# Mutating a nanobody at the edge of a BRCT domain

The surface this nanobody covered was a largely hydrophobic patch with charged residues around its rim, formed by the target's N-terminal segment, several loops and the neighbouring helices. The target was a BRCT domain-containing protein from Streptosporangiaceae. All structures and binding effects here were computed rather than measured, so they may be mistaken.

Target sequence: MRRFELQPGDQVVFTGEMDDDREVWEGRARQAGYLPHPNVTKKVRLVVAADPDSLSGKARKARAYGIPIVTPHAFVGMLG

Starting nanobody: DVQLVESGGGLVHPGGSLRLSCAASGRTSDLYYMGWFRQAPGKDREFVAAIRLSGGGTYYADSVQGRFTISRDNDKNSVYLQMNSLKPEDTAVYYCAASILYWPPNTLEGYYYWGRGTQVTVSS

This is the structural model for those sequences.
Amino acid sequence: MRRFELQPGDQVVFTGEMDDDREVWEGRARQAGYLPHPNVTKKVRLVVAADPDSLSGKARKARAYGIPIVTPHAFVGMLG
Amino acid sequence: DVQLVESGGGLVHPGGSLRLSCAASGRTSDLYYMGWFRQAPGKDREFVAAIRLSGGGTYYADSVQGRFTISRDNDKNSVYLQMNSLKPEDTAVYYCAASILYWPPNTLEGYYYWGRGTQVTVSS
């Protein structure tokens, strides 16, 4: 049984009220081997959003494409 | 860093009831769903029910809708599964599970934390 995992090179999108610290969040993702990406496409592996229930275009696309969403705090926990 | 402990399984006659409990401990603040999956011998693990820990939305597999009720204790990070009108087809090991992902709650791969399971046997 496999659980969701990020792999090196996977694309990650950041969205929502963390705009003030966006570059810090994207830096953390790069240090872990992931690729920050500006838009939600079907190739994106994970979306990080302060509010997973957001009506923003990015959060709605993630839900429509079946891409999981995590909070920033939970994302940090995934990095170790 | 999150531990889930189930209890309440057992042997019951068809038509009977059982109440399963799951206590979560450790770093529970990032959990988004808690829920139950079950696995009968020789079958894949299947979704039973889940509850969203913020807002309290509940979700059920079609096979248990109307017979099972998931609930939670707001103060103790515990969830409960009240199982009524039990059928032999409900016989399985029941696993408590927890997820940090906002994904459809029946998505098995989204659950990071699992209990050891509790046996439920429905037999005459």

Numbering is sequential along each chain and follows no antibody scheme. Each mutant was built on the best design so far, called the incumbent, and compared with it.

## The N-terminal segment and the rim

The affinity of the p.Tyr32Asp and p.Glu109Tyr double mutant was predicted to sink below that of the starting design. In the binder's CDR3, Glu109 had rested against target Arg2 and Arg3 and shared a backbone hydrogen bond with target Phe4. In CDR1, Tyr32 had only grazed target Pro52 and Asp53. The mutant could not be placed reliably, so its contacts were unknown. Removing an acid beside two arginines may have hurt, but the two mutations could not be judged separately, and neither was kept.

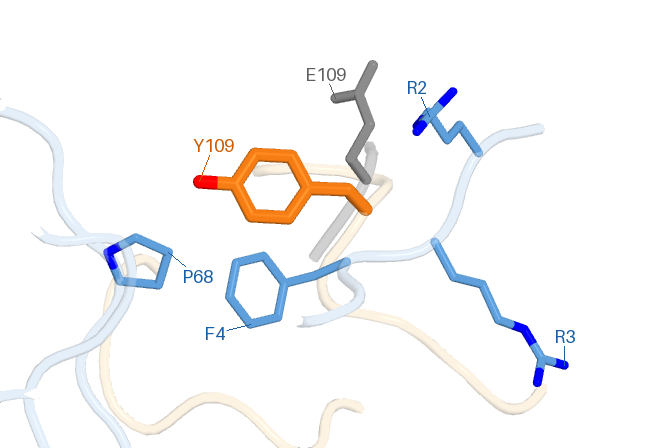
Close-up of p.Glu109Tyr, with the old side chain in gray, the new one in orange, and target Arg2, Arg3, Phe4 and Pro68 in blue. Only one of the repeated predictions is pictured each time, with dashes for its possible hydrogen bonds; some don't hold up in repeat predictions, and the text doesn't count them.

With p.Tyr112Arg in place, the modelled binder appeared to outbind the incumbent. Binder Tyr112 had lain against target Arg3 and Phe4 and hydrogen-bonded with both, whereas the arginine merely brushed target Met78. Those thinner contacts did not explain the gain. Arg112 was carried forward.

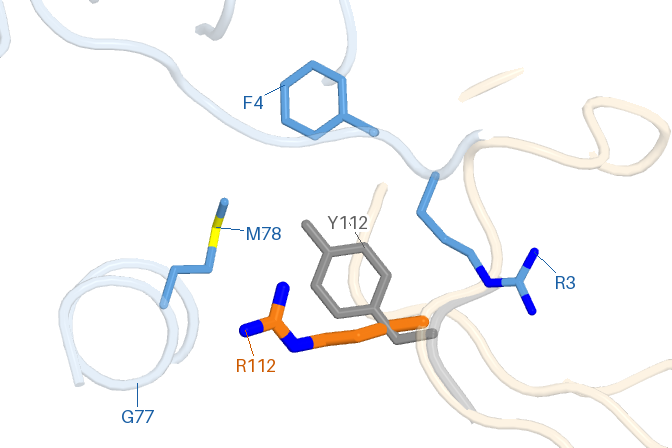
The p.Tyr112Arg site beside target Arg3, Phe4, Gly77 and Met78.

## The hydrophobic patch under CDR3

Carrying p.Trp103Tyr, the binder formed a weaker predicted interaction than the incumbent. Binder Trp103 had covered target Phe4 and Pro68 and donated a hydrogen bond to the backbone of target Gly66. Tyrosine touched target Ile67 and Pro68 but lost both Phe4 and the bond, suggesting that the smaller ring could not span the same site. Trp103 stayed.

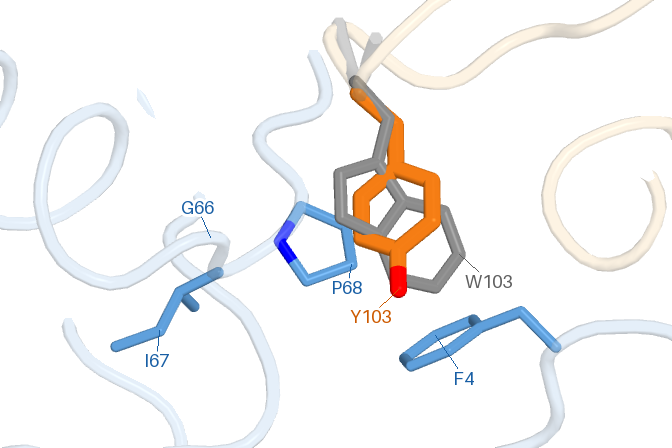
The p.Trp103Tyr site with target Phe4, Gly66, Ile67 and Pro68.

When introduced together, p.Leu101Phe and p.Tyr102Trp improved predicted binding. Binder Leu101 had sat against target Phe4, Pro68 and Val70, and phenylalanine extended that reach to Leu46 and Met78. At binder position 102, tryptophan lost target Pro52 but kept the contacts with Arg63 and Ile69, including the backbone hydrogen bond to the latter. Binder Tyr32 also settled against target Asp53. Fuller occupation of a hydrophobic pocket was a plausible cause, though neither mutation was isolated here. Both entered the incumbent.

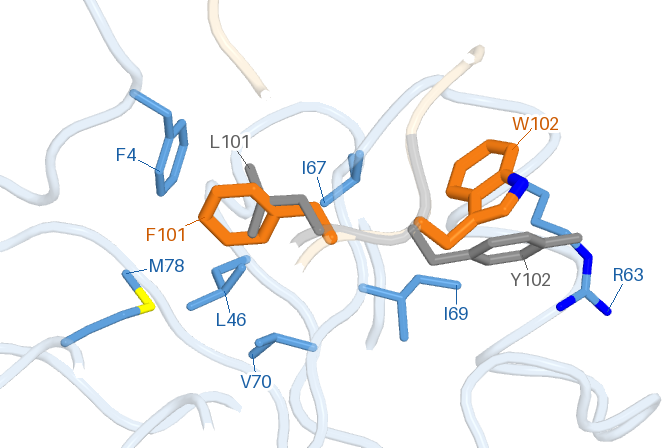
Mutations p.Leu101Phe and p.Tyr102Trp among target Phe4, Leu46, Arg63, Ile69, Val70 and Met78.

The prediction for p.Phe101Tyr placed it far below the incumbent. Both rings met target Phe4, Leu46, Pro68, Val70 and Met78, so the contacts alone gave no reason. A likely one was the added hydroxyl, which would have to shed water among side chains that offered it no good hydrogen bond. Phe101 was retained.

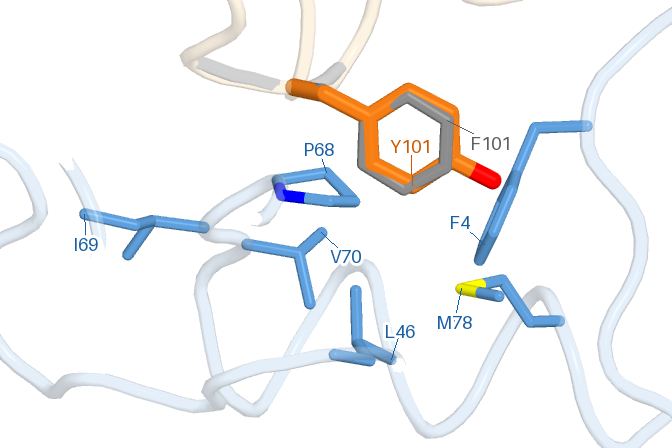
The p.Phe101Tyr site with target Phe4, Leu46, Pro68, Ile69, Val70 and Met78.

## The base of CDR3, near target Arg3

The p.Tyr111Asn mutant's affinity was expected to fall below the incumbent's. Old and new residues alike only skimmed target Arg3, while binder Arg112 came to lean on it. The interface offered no clear explanation, although the tyrosine may have supported the shape of CDR3. The mutation was dropped.

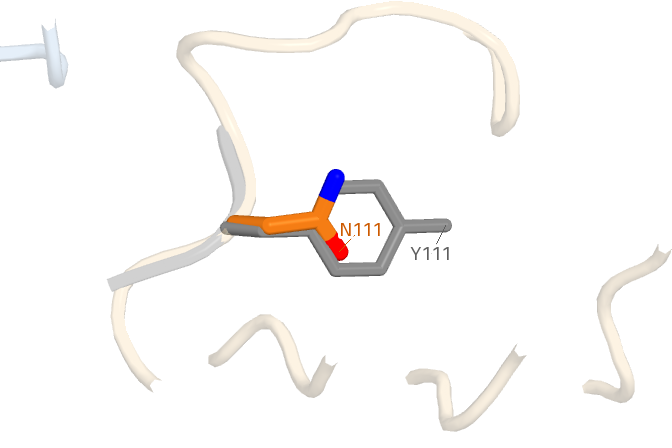
The p.Tyr111Asn site, with no target residue near enough to draw.

With p.Arg112Leu in place, the binder appeared to match the incumbent in computed affinity. In the incumbent's structure, binder Arg112 now hydrogen-bonded to the backbone of target Phe4 but lay near the positive charge of target Arg3. Leucine gave up both the bond and the repulsion, and its backbone hydrogen-bonded to Arg3. These changes may have cancelled out, and a positive charge seemed unnecessary here. Arg112 remained.

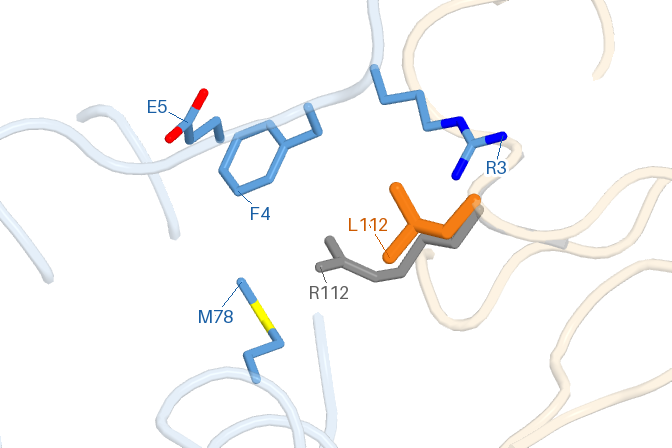
The p.Arg112Leu site with target Arg3, Phe4, Glu5 and Met78.

## Around target Val70 and the adjoining helix

Carrying p.Ile100Phe, the binder was predicted to interact far more weakly than the incumbent. Phenylalanine met target Val70, Ala74 and Met78, just as isoleucine had, and binder Tyr32 gained contact with target Pro52. Nothing there accounted for so large a loss, though the ring may have been too bulky to lie comfortably against the helix. Ile100 was kept.

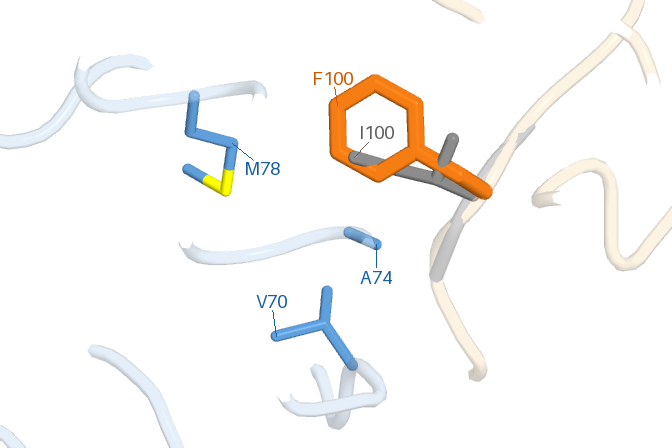
The p.Ile100Phe site against target Val70, Ala74 and Met78.

Introducing p.Phe101Ala severely impaired modelled binding. Where phenylalanine had filled the pocket, alanine scarcely reached target Pro68, Ile69 and Val70. Its neighbours shifted too: binder Ile100 lost target Val70, and binder Trp103 lost its bond to target Gly66. New contacts from binder Trp102 to target Gly66 and Ile67, and from binder Arg112 to target Arg3, did not compensate. The ring, which seemed to seat the surrounding loop, stayed in the incumbent.

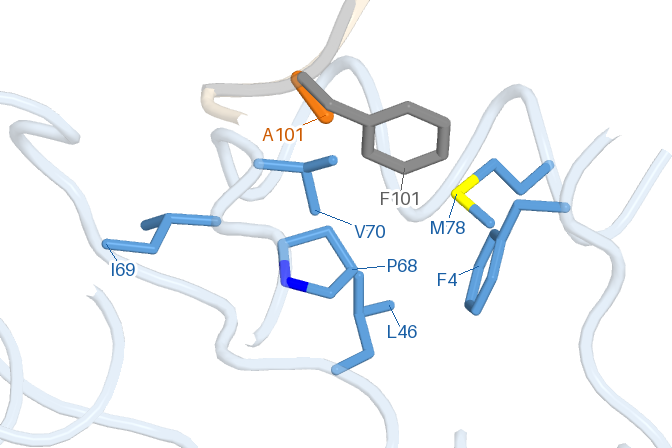
The p.Phe101Ala site with target Phe4, Leu46, Pro68, Ile69, Val70 and Met78.

Computation placed the p.Asp30Glu and p.Phe101Asn double mutant far below the incumbent. Binder Asp30 had hydrogen-bonded to target His73 and touched Ala74, while binder Phe101 had occupied the pocket. No trustworthy arrangement emerged for the mutant. A polar amide would be a poor match for that pocket, but the longer acid could also have contributed. Both were discarded.

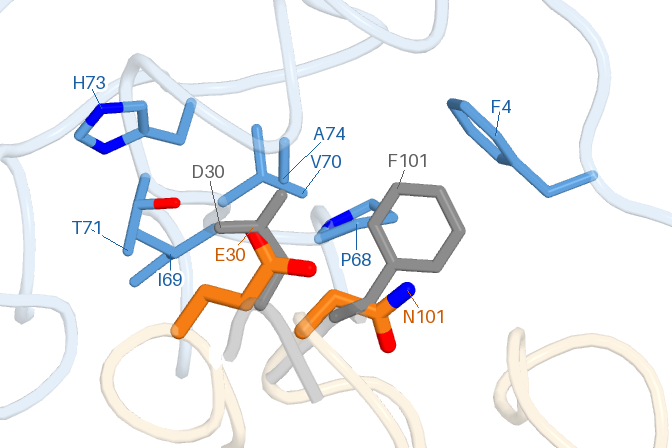
Mutations p.Phe101Asn and p.Asp30Glu with target Phe4, Pro68, Val70, His73 and Ala74.

## CDR3 along target Arg63 to Val70

The p.Trp102Gln mutant's predicted affinity rose above the incumbent's. Tryptophan had lain against target Arg63 and Ile69. Glutamine instead hydrogen-bonded to Arg63 and preserved the backbone bond with Ile69. Elsewhere, binder Glu109 gained a salt bridge to target Arg2, and binder Arg112 pressed against target Arg3. An amide oxygen is a good acceptor for arginine and may have suited this polar rim better than a large ring. Gln102 was carried forward.

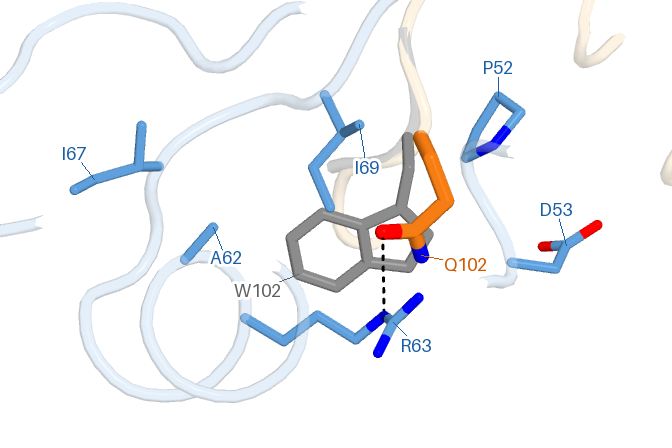
The p.Trp102Gln site with target Pro52, Asp53, Ala62, Arg63, Ile67 and Ile69.

With p.Asp30His and p.Trp103Tyr in place, the modelled binder appeared to underperform the incumbent by a wide margin. Histidine still touched target His73 and Ala74 but lacked the aspartate's hydrogen bond to His73. Tyrosine again met target Ile67 and Pro68 while losing Phe4 and the Gly66 bond, and the salt bridge from binder Glu109 to target Arg2 disappeared. The tyrosine had already hurt on its own, but the histidine's share was uncertain. Neither was adopted.

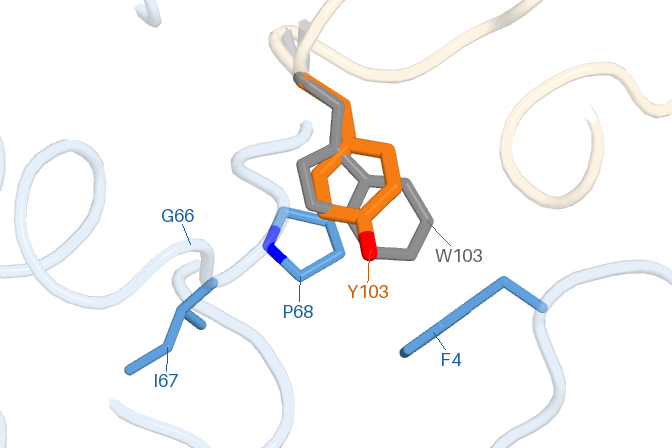
The p.Trp103Tyr site beside target Phe4, Gly66, Ile67 and Pro68.

Carrying p.Gln102Leu and p.Arg112Leu, the binder formed a much weaker computed interaction than the incumbent. Binder Leu102 kept the backbone bond and touched target Pro52, Ile69, Val70 and Thr71, but lost the bond to Arg63. Binder Leu112 hardly reached target Arg3, on which the arginine had rested.

The neighbours also rearranged. Binder Tyr32 traded target Asp53 for Thr71, binder Asp30 left target Ala74, and binder Trp103 gained contact with target Arg63 and a backbone bond to Ile69. Since p.Arg112Leu alone had been roughly neutral, albeit in an earlier incumbent, losing the glutamine was the likelier cause. The pair was set aside.

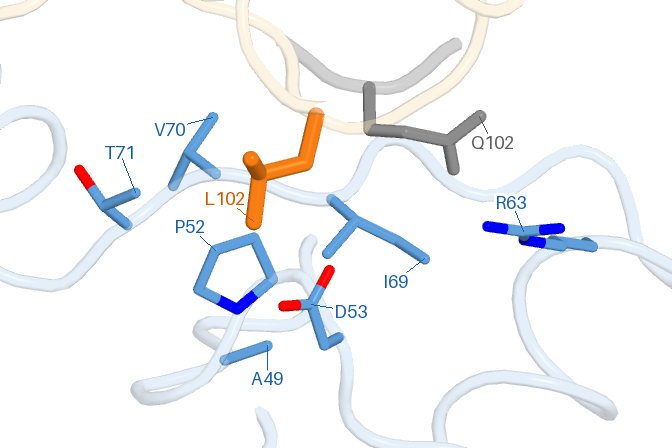
The p.Gln102Leu site with target Pro52, Asp53, Arg63, Ile69, Val70 and Thr71.

When introduced into the incumbent, p.Phe101Ser greatly impaired predicted binding. The mutant's position on the target was too uncertain to read contacts from. Small, polar serine presumably could not replace a ring that had touched target Phe4, Leu46, Pro68, Val70 and Met78. Phe101 stayed.

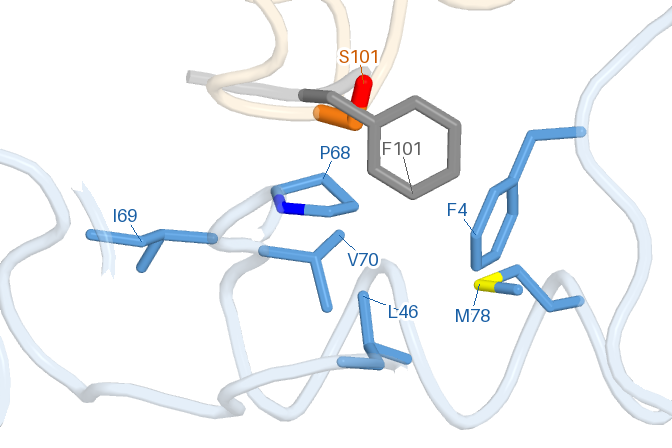
The p.Phe101Ser mutant laid onto the earlier design's pose, with target Phe4, Leu46, Pro68, Ile69, Val70 and Met78.

The prediction for p.Phe101Val with p.Gln102Tyr put the mutant far below the incumbent, again without a dependable structure. The pair removed both the ring in the pocket and the amide that had bonded to target Arg63. Tyr102 had been accommodated in the starting binder, which cast suspicion on the short valine, though either mutation could have contributed. Neither was kept.

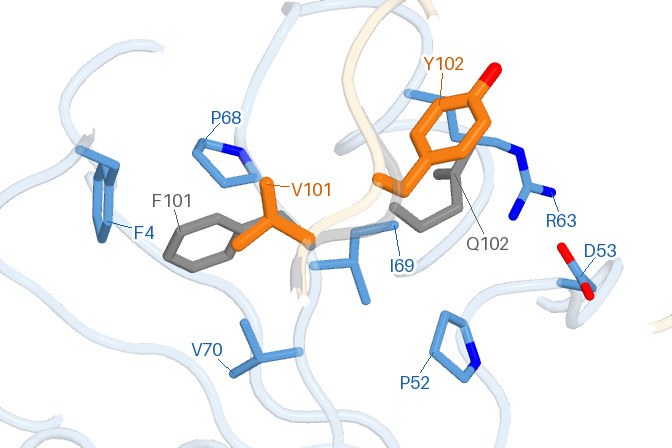
Mutations p.Gln102Tyr and p.Phe101Val with target Phe4, Pro52, Arg63, Pro68, Ile69 and Val70.

The affinity of the p.Phe101Ile and p.Trp103Tyr double mutant was expected to sink far below the incumbent's. Isoleucine retained target Phe4, Pro68 and Val70 but, like the original leucine, missed Leu46 and Met78. Of the tryptophan's partners, tyrosine kept only target Pro68. Binder Ile100 lost target Val70, while binder Ser54 gained a hydrogen bond to target Asp53 and binder Gln102 leaned on target Ile69. Shrinking both aromatics probably left too much of the patch uncovered, and the incumbent stood.

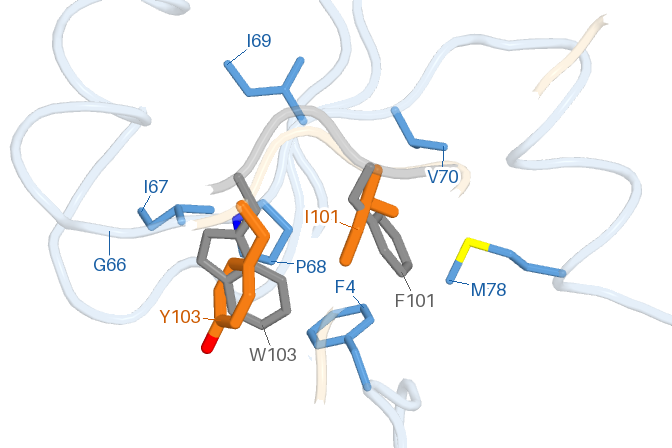
Mutations p.Phe101Ile and p.Trp103Tyr with target Phe4, Gly66, Ile67, Pro68, Val70 and Met78.

## The whole interface

The best design carried p.Leu101Phe, p.Tyr102Gln and p.Tyr112Arg relative to the start. It was predicted to bind far better than the starting nanobody, and its interface was modelled with confidence.

Final nanobody: DVQLVESGGGLVHPGGSLRLSCAASGRTSDLYYMGWFRQAPGKDREFVAAIRLSGGGTYYADSVQGRFTISRDNDKNSVYLQMNSLKPEDTAVYYCAASIFQWPPNTLEGYRYWGRGTQVTVSS

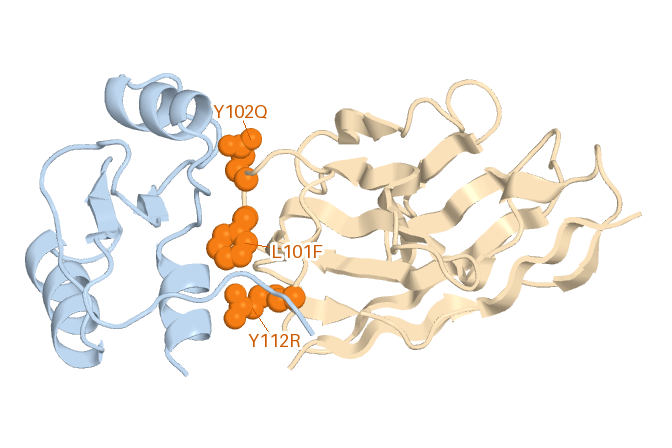
The final complex, with the target in pale blue, the binder in pale orange and the side chains that differ from the start as orange spheres.

Above all, the predictions favored phenylalanine at binder position 101, filling the pocket formed by target Phe4, Leu46, Pro68, Val70 and Met78. Beside it they preferred isoleucine to an aromatic ring at 100, glutamine at 102 to accept a hydrogen bond from target Arg63, and tryptophan at 103 to reach both target Phe4 and the Gly66 backbone. At 112, arginine did better than tyrosine, and leucine served about as well as arginine.

Around the rim, binder Asp30 paired with target His73, binder Tyr32 and Arg52 with target Asp53, and binder Glu109 with target Arg2, although none of these positions was tested alone. The predictions argued against smaller or more polar side chains at 101, phenylalanine at 100, tyrosine at 103, asparagine at 111 and, less certainly, leucine at 102.